Designing a minibinder against PhoB

The starting design is a helical minibinder of 91 residues, modelled against the phosphate regulon transcriptional regulatory protein PhoB from Katanobacteria.

Target sequence: MANGRTILIIEDEAPAIFSISKALELSGYHVLQAFSAQEGARLALENHPDLIITDLVMPASSGMDVLKDLRRDIWGKNAKVIVFTNLSGDEHKANANKYQVDKYLIKTDTSLKDLTECVSQLLSDNDAKQP

Starting binder sequence: SEVEELKELILEYREELKDLLREIKKFLERHDKDPKAERELDEFERRLDEVVEEALRSGDEEELKKAINDLKNFYDYIQMLMEDIIRRRRR

Predicted complex (target, then binder):
């Protein structure tokens, strides 16, 4: 499995960050946690995680701000991102896709098993061979 | 009411999760006796109790729906943990 890979979780709610982190740790990943958009952006740019999972709805700021800050950075332009949020609707997904997110997942539609499978698929990274 | 139905569902999740915790602890006691795993399950139970207690004090439908999603994720993790423990023993 993907031991040695680092995933950053940006989520302000303790129960959510706990369960997501535990599921990913069980799958063999090293997990960094950020409880705010500002902390998340900082940790991403300082640690260069292999994957970033971010909610869009957080107090004081938006996960869109995380995406904006990330894509302005030379490393961050190509960082892999999953948006994992209950913010549904085509407008929100379209706005997130302007920042080149790899997946937009709705929390209520996505089990943690589905999430970890999505993570494994993205980190396996055979996408460059596909037309 | 919607609030009453959501609280009933929260209580059902709590009951199922407590039952699963009991089964995992019995399984580990019988086969593995892993003190680290036991401490992690105790932490999980504390988190579960916190989510449920906070939710039951709420009259807000959106807060209750959030709590239910948290409990669904707790359930997913515990099932993944049980499957992992069983998988390791097949070797």
């Amino acid at each position: 499995m993907a031991n040695g890979r680092t995933i950053l979780i940006i989520e302000d709610e303790a129960p959510a960050i706990f369960s997501i982190s535990k599921a990913l740790e069980l799958s063999g990943y090293h997990v960094l946690q950020a409880f705010s958009a500002q902390e998340g952006a900082r940790l991403a740019l300082e640690n260069h995680p292999d994957l970033i999972i971010t909610d869009l709805v957080m107090p004081a700021s938006s996960g869109m701000d995380v995406l904006k800050d990330l894509r302005r950075d030379i490393w961050g332009k190509n960082a892999k991102v999953i948006v994992f949020t209950n913010l549904s609707g085509d407008e929100h997904k379209a706005n997130a896709n302007k920042y080149q997110v790899d997946k937009y997942l709705i929390k209520t539609d996505t089990s943690l098993k589905d999430l970890t499978e999505c993570v494994s698929q993205l980190l396996s990274d055979n996408d460059a061979k596909q037309p | 009411s919607e609030v009453e139905e959501l609280k009933e569902l929260i209580l059902e999740y709590r009951e199922e999760l407590k039952d699963l915790l009991r089964e995992i602890k019995k399984f580990l006691e019988r086969h593995d006796k892993d003190p680290k795993a036991e401490r992690e399950l105790d932490e999980f139970e504390r988190r579960l109790d916190e989510v449920v207690e906070e939710a039951l004090r709420s009259g807000d439908e959106e807060e209750l729906k959030k709590a239910i999603n948290d409990l669904k994720n707790f359930y997913d993790y515990i099932q993944m943990l049980m499957e992992d423990i069983i998988r390791r023993r097949r070797r």

The binder meets the target with its second and third helices. Helix 2 covers target P15 and F18. Helix 3 runs along the target helix carrying S19, K22, A23 and L26, and reaches across to target S111, L112 and K113. Salt bridges join binder K66 to target E13 and binder E83 to target K113.

All structures and binding effects here are computed, not measured in a laboratory. Each step mutates the best design so far and is compared with it.

1. Binder E40, in helix 2, has no steady contact with the target. Is predicted binding lower or higher after E40→D? Higher. D40 lies against target K22 and forms a salt bridge with it. The charge is unchanged, so the shorter side chain probably holds its carboxylate in a better place for the lysine. The mutation is kept.

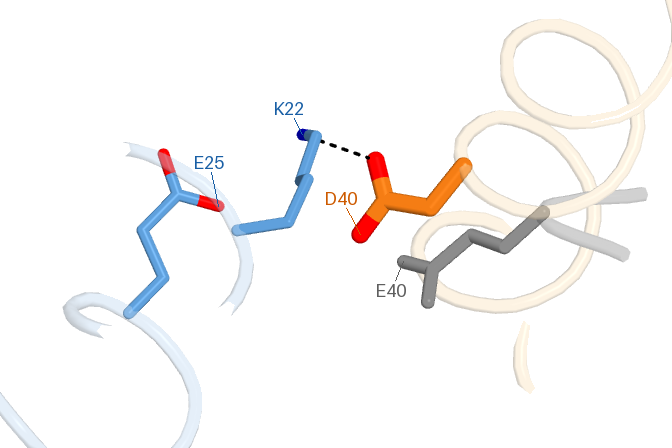
Binder E40→D beside target K22 and E25, with the old side chain gray, the new one orange and target residues blue. In every panel, a dashed line is a polar contact in that particular model; only those that persist from model to model count as bonds in the text.

2. Binder E83, in helix 3, now only grazes target K113. Does E83→R compromise predicted binding? Yes, severely, and the binder can no longer be placed with confidence. Arginine brings a positive charge near the lysine, so repulsion is a plausible cause. E83 stays.

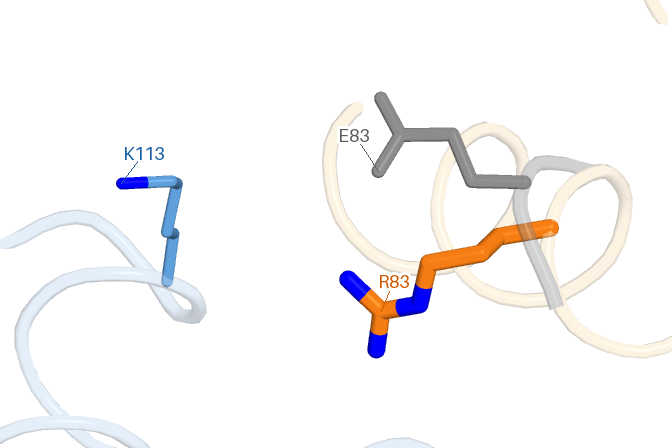
Binder E83→R beside target K113.

3. Binder D40 holds the salt bridge to target K22. Does D40→L make the modelled association less stable? Yes, much less, and no reliable pose emerges. Leucine is branched like aspartate but cannot pair with a charge, which suggests that filling the space is not enough here. D40 stays.

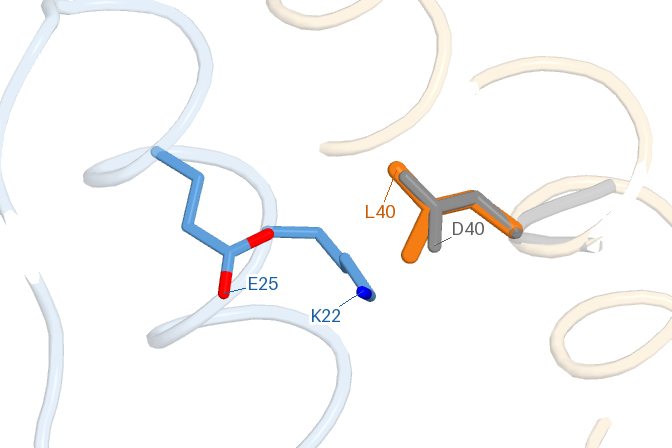
Binder D40→L laid onto the earlier design's pose, near target K22 and E25.

4. In helix 3, binder D70 touches target P15 close to the like charge of target E13, while binder D76 touches target L112 and hydrogen-bonds to its backbone. Should we expect D70→E with D76→T to leave binding intact, or change it? Change it, much for the worse, with the binder's position left uncertain. Glutamate keeps the unfavorable charge, and threonine may miss the backbone bond, but their effects cannot be separated. Both are dropped.

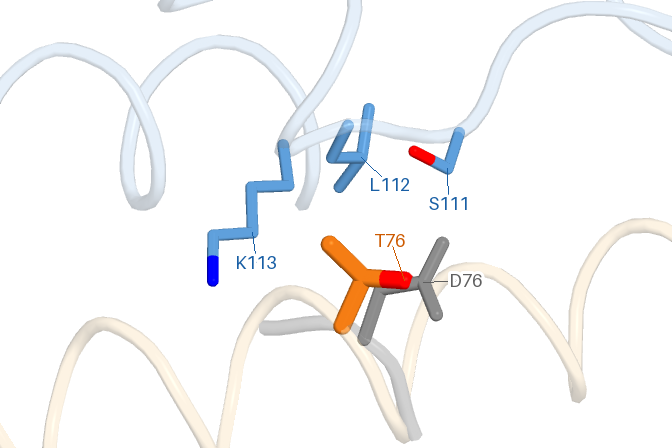
Binder D76→T laid onto the earlier design's pose, near target S111, L112 and K113.

5. Binder L81, in helix 3, rests against target L26. Does predicted binding fall or rise after L81→M? Neither; it is essentially the same. M81 makes only a glancing contact with target L26, yet this flexible, nonpolar side chain seems an adequate substitute. With nothing gained, L81 stays.

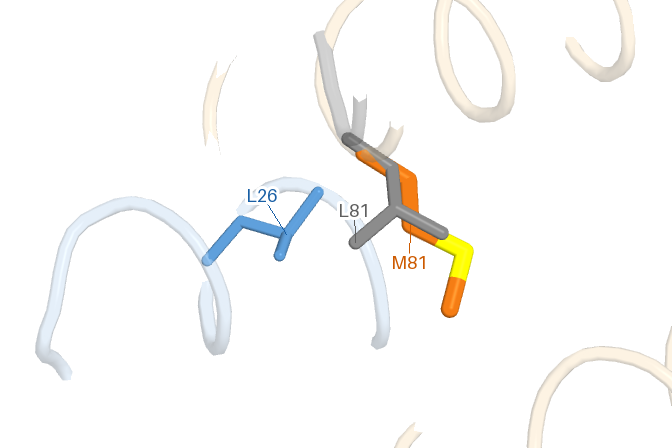
Binder L81→M beside target L26.

6. Binder F44, in helix 2, meets target F18, and binder L81 meets target L26. Is predicted binding compromised by F44→M with L81→I? Yes, badly, and the model finds no dependable pose. Both replacements are hydrophobic, so shape may matter: methionine lacks the flat ring, and isoleucine branches nearer the backbone. Either could be responsible, and neither is kept.

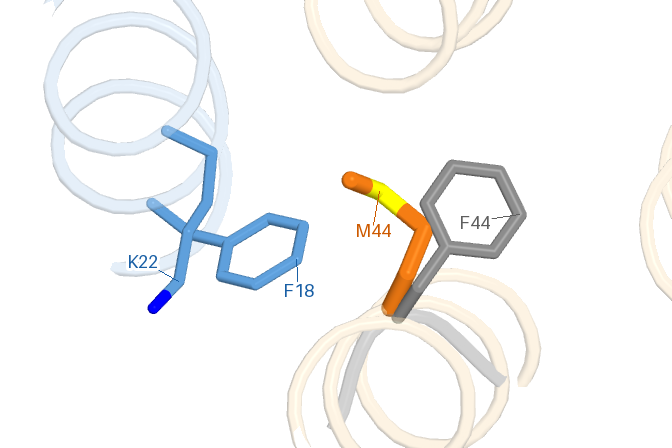
Binder F44→M laid onto the earlier design's pose, near target F18 and K22.

7. Binder L81 has target L26 as its partner. Does L81→K destabilize the modelled complex? Yes, greatly, leaving the binder without a well-defined position. Since methionine is tolerated here, the likely trouble is a charge placed against a nonpolar patch. L81 stays.

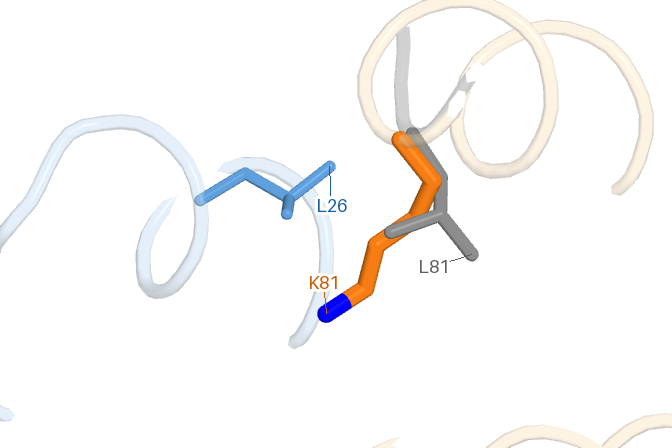
Binder L81→K laid onto the earlier design's pose, near target L26.

8. In helix 3, binder N69 just brushes target T108, and binder F74 covers target P15, F18 and S19. Should we expect N69→Q with F74→L to preserve binding, or change it? Change it, for the better. Q69 lies against target K107 and T108 and hydrogen-bonds to the K107 backbone, while L74 touches only target F18. Glutamine's extra reach may help, as may a smaller side chain at 74, but neither is tested alone. Both are kept.

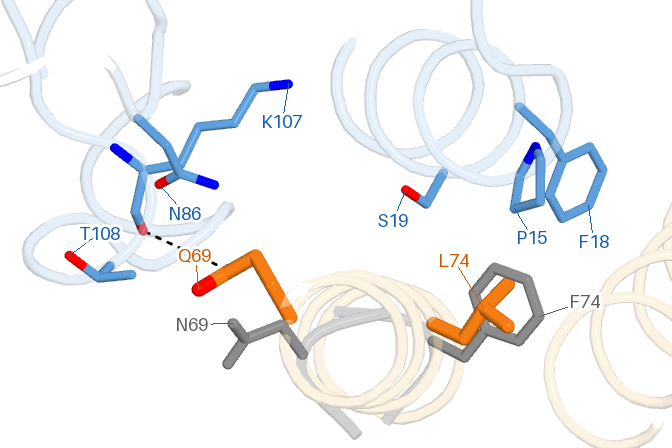
Binder F74→L and N69→Q among target P15, F18, S19, N86, K107 and T108.

9. Binder D40 pairs with target K22, and binder E83 lightly touches target K113. Is predicted binding lower or higher after D40→V with E83→D? Far lower, and the pose is unreliable. Valine gives up the salt bridge, as leucine does in step 3, which could be explanation enough. The effect of the shorter acid at 83 remains unknown. Both are dropped.

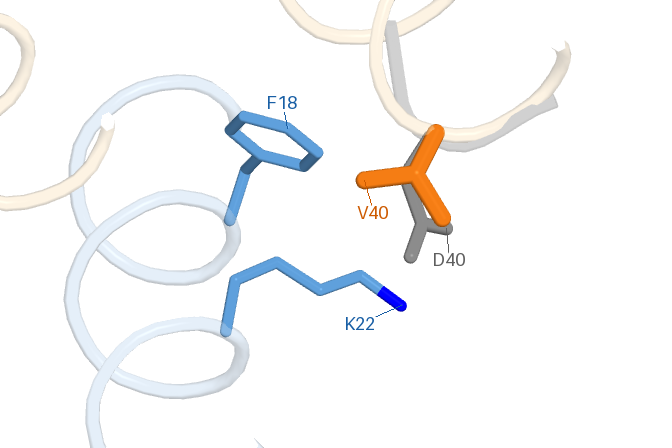
Binder D40→V laid onto the earlier design's pose, near target F18 and K22.

10. Binder M80, in helix 3, nestles among target A23, L112 and K113, with binder E83 at the edge of that lysine. Does M80→N with E83→P compromise predicted binding? Yes, heavily, and no convincing placement is found. Asparagine is short and polar for a largely nonpolar site, and proline tends to disrupt helices, so both are suspects. Neither is kept.

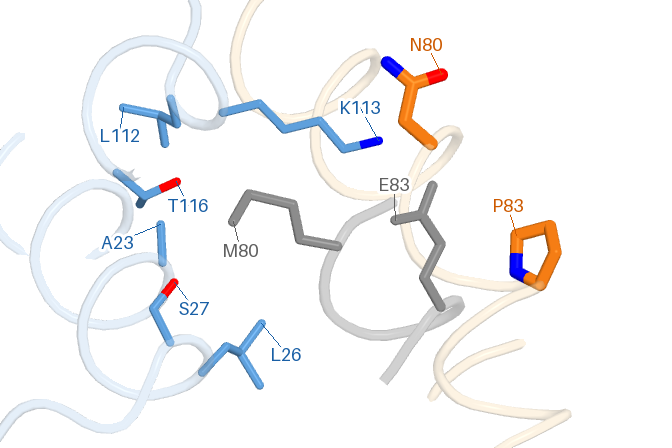
Binder M80→N and E83→P laid onto the earlier design's pose, near target A23, L26, L112 and K113.

11. Binder Y77, in helix 3, spans target F18, K22 and L26. Does Y77→F make the modelled association less stable? Yes, much less. F77 touches the same target residues, so the contacts do not explain the loss. Only the hydroxyl is removed, which suggests that it matters, although its role is unclear. Y77 stays.

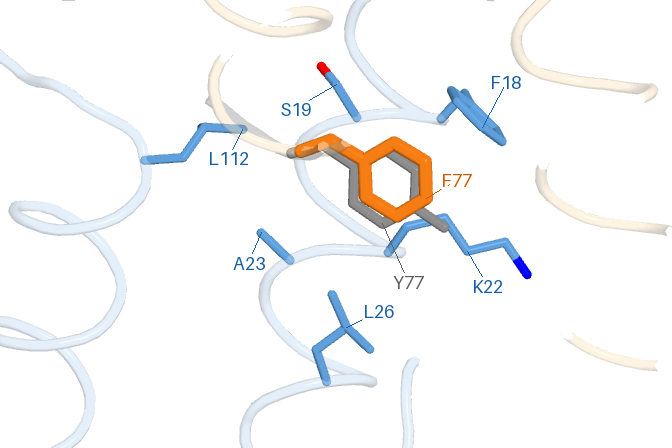
Binder Y77→F among target F18, S19, K22 and L26.

12. Binder D40 is salt-bridged to target K22, and binder L74 leans on target F18. Should we expect D40→Q with L74→Y to leave binding intact, or alter it? Alter it, much for the worse, with no trustworthy pose. Glutamine is polar but lacks the charge for a salt bridge, and tyrosine may crowd position 74. The pair does not show which matters more, and both are dropped.

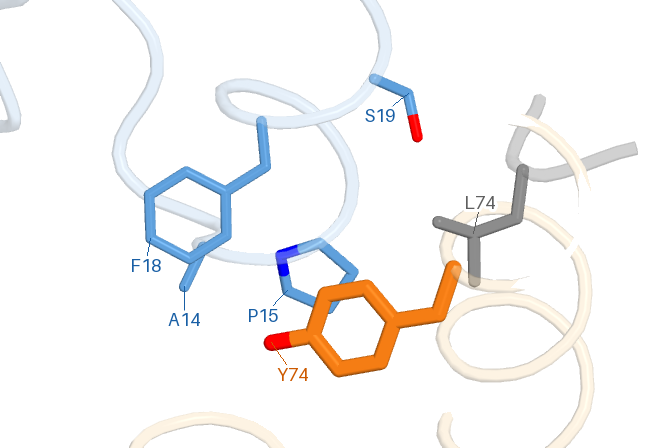
Binder L74→Y near target A14, P15, F18 and S19.

13. Binder F44 touches target F18, and binder M80 sits among target A23, L112 and K113. Does predicted binding fall or rise after F44→Y with M80→F? It falls sharply, and the binder's placement becomes uncertain. The added hydroxyl at 44 may be unwelcome, or a rigid ring at 80 may not fit where flexible methionine does. Neither mutation is kept.

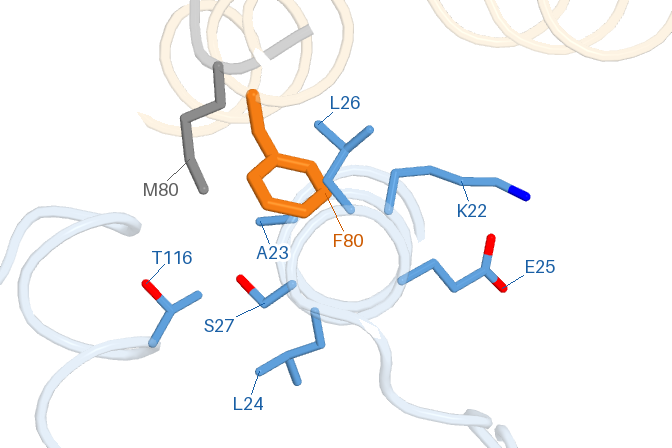
Binder M80→F laid onto the earlier design's pose, near target K22, A23, L26 and T116.

14. In helix 3, binder N73 touches target L112, and binder Y77 lies across target F18, K22 and L26. Is predicted binding compromised by N73→D with Y77→F? Yes, severely, and the model settles on no reliable arrangement. Y77→F is very costly alone in step 11, so this says little about aspartate at 73. Both are dropped.

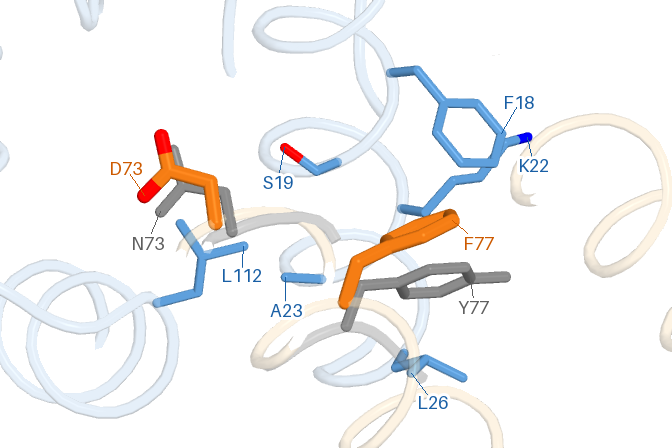
Binder Y77→F and N73→D laid onto the earlier design's pose, near target F18, K22, L26 and L112.

15. Binder N73 meets target L112, and binder L74 meets target F18. Does N73→L with L74→N destabilize the modelled complex? Yes, greatly. L73 reaches target A16, F84 and L112. N74 hydrogen-bonds to the backbone of target P15 and touches target S19, which binder Y77 now reaches too. However, position 74 leaves target F18, as does binder E43, and binder D40 loses target K22. The binder seems to shift, trading valuable contacts for less useful ones. Neither mutation is kept.

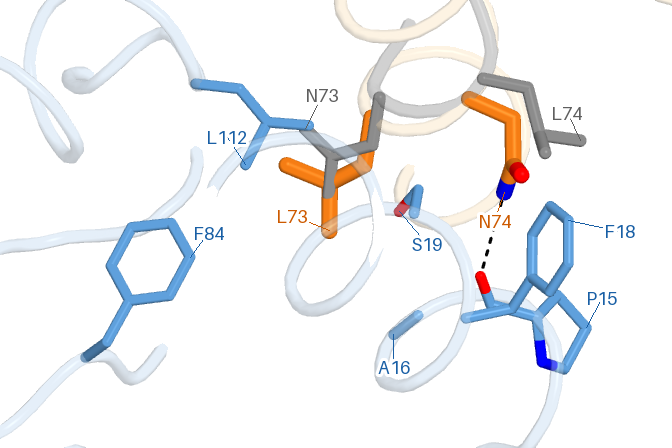
Binder N73→L and L74→N among target P15, A16, F18, S19, F84 and L112.

16. Binder D70 touches target P15 and sits close to negatively charged target E13. Should we expect D70→L to preserve binding, or change it? Change it, for the better. L70 lies against target P15 and A16, and binder Y77 gains contact with target S19. Leucine probably helps both by removing repulsion between acids and by covering a nonpolar surface. It is kept.

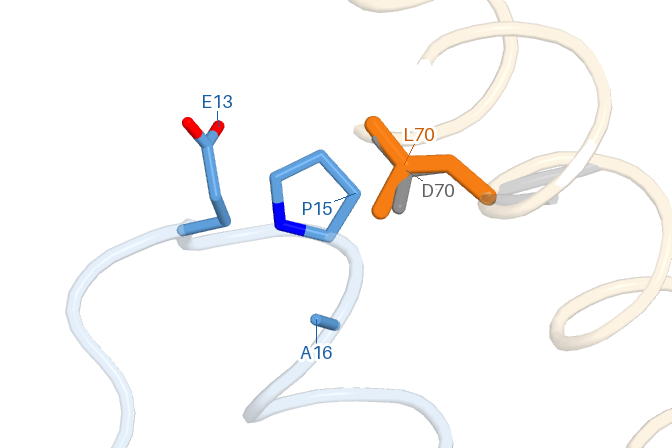
Binder D70→L beside target E13, P15 and A16.

17. Binder D40 pairs with target K22, and binder M80 contacts target A23, L112 and K113. Is predicted binding lower or higher after D40→Q with M80→H? Far lower, with the pose in doubt. The acid at 40 is lost, and a polar ring replaces methionine at a mostly nonpolar site. Either could account for the result, and both are dropped.

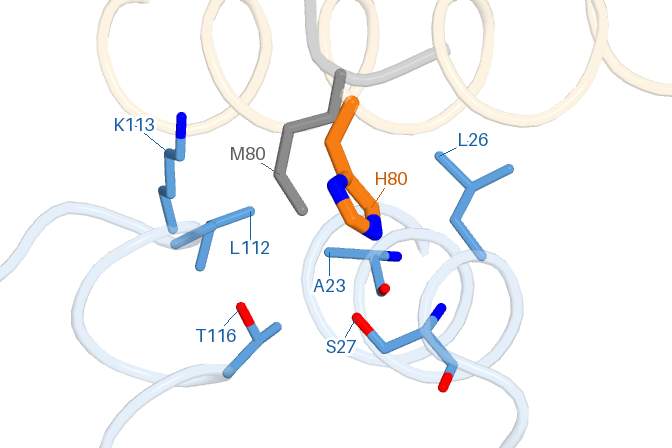
Binder M80→H laid onto the earlier design's pose, near target A23, L26, L112 and K113.

18. Binder Q69 touches target K107 and T108, and its hydrogen bond now goes to the T108 backbone. Does Q69→V compromise predicted binding? No, it is essentially intact. V69 touches only target K107, and binder L70 loses contact with target P15. The hydrogen bond therefore appears dispensable, which cautions against crediting it for step 8. Q69 stays.

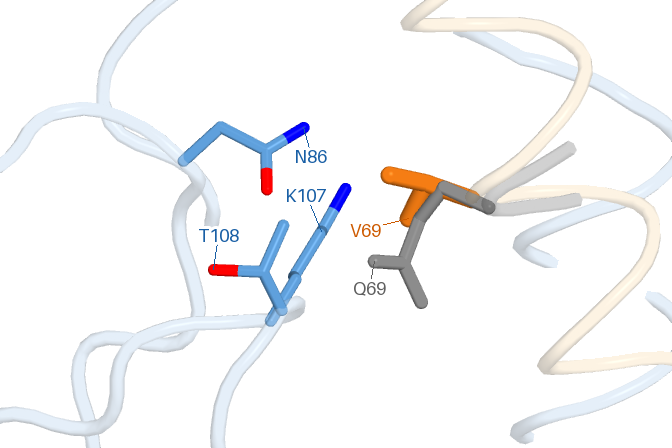
Binder Q69→V beside target N86, K107 and T108.

19. Binder H31, in helix 1, has no steady target contact, while binder R47, in helix 2, lies over target A14, P15 and F18. Does H31→N with R47→L make the modelled association less stable? No, it becomes more stable. N31 still makes no steady contact, and L47 covers the same patch as the arginine. Binder L70 gains target E13 and binder L74 gains a backbone hydrogen bond to target S19, while binder N73 leaves target L112. Leucine plausibly suits the nonpolar patch better than a charged residue does, but the mutations are not tested separately. Both are kept.

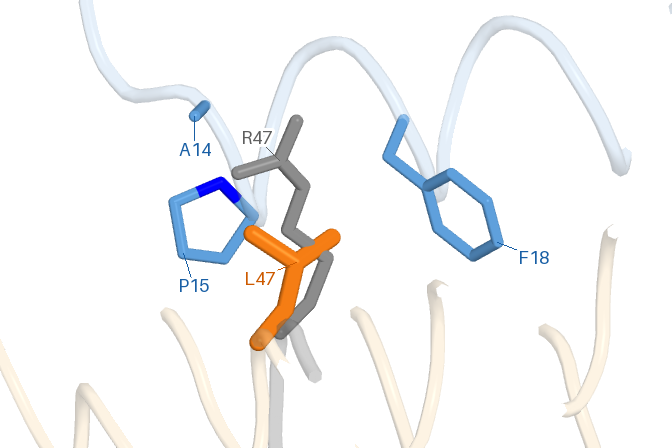
Binder R47→L beside target A14, P15 and F18.

The best design overall comes from step 19 and carries H31→N, E40→D, R47→L, N69→Q, D70→L and F74→L. Its predicted binding is far better than that of the starting design, and its interface is modelled with confidence.

Final binder sequence: SEVEELKELILEYREELKDLLREIKKFLERNDKDPKAERDLDEFERLLDEVVEEALRSGDEEELKKAIQLLKNLYDYIQMLMEDIIRRRRR

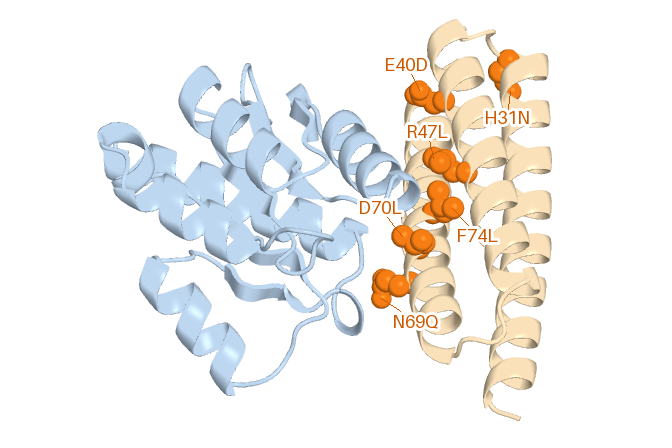
The whole final complex, with the target pale blue, the binder pale orange and the side chains that differ from the start as orange spheres.

What does this target want from a binder? The predictions favor nonpolar cover over target A14, P15, A16 and F18, supplied by binder F44, L47, V51, L70 and L74. Among these, only leucine at 70 shows its benefit in a single mutation. Farther along, they favor tyrosine at binder 77, across target F18, S19, K22 and L26, and leucine or methionine at binder 81, against target L26. Methionine at binder 80 links target A23 with L112 and K113, and no variant replacing it does well, though each carries a second mutation.

Around this core, the predictions favor a short acid at binder 40 to pair with target K22. The final model also has binder K36 paired with target E25 and binder K66 with target E13, and binder K72 and D76 hydrogen-bonded to the backbones of target T108 and L112. None of these contacts is tested alone. Binder position 69 is more forgiving, accepting glutamine or valine.

The predictions argue against removing the charge at binder 40 or the hydroxyl at 77, and against lysine at 81, arginine near target K113 at 83, or an acid near target E13 at 70. They also warn against judging a design by its new contacts, which may come at the expense of those with target F18 and K22.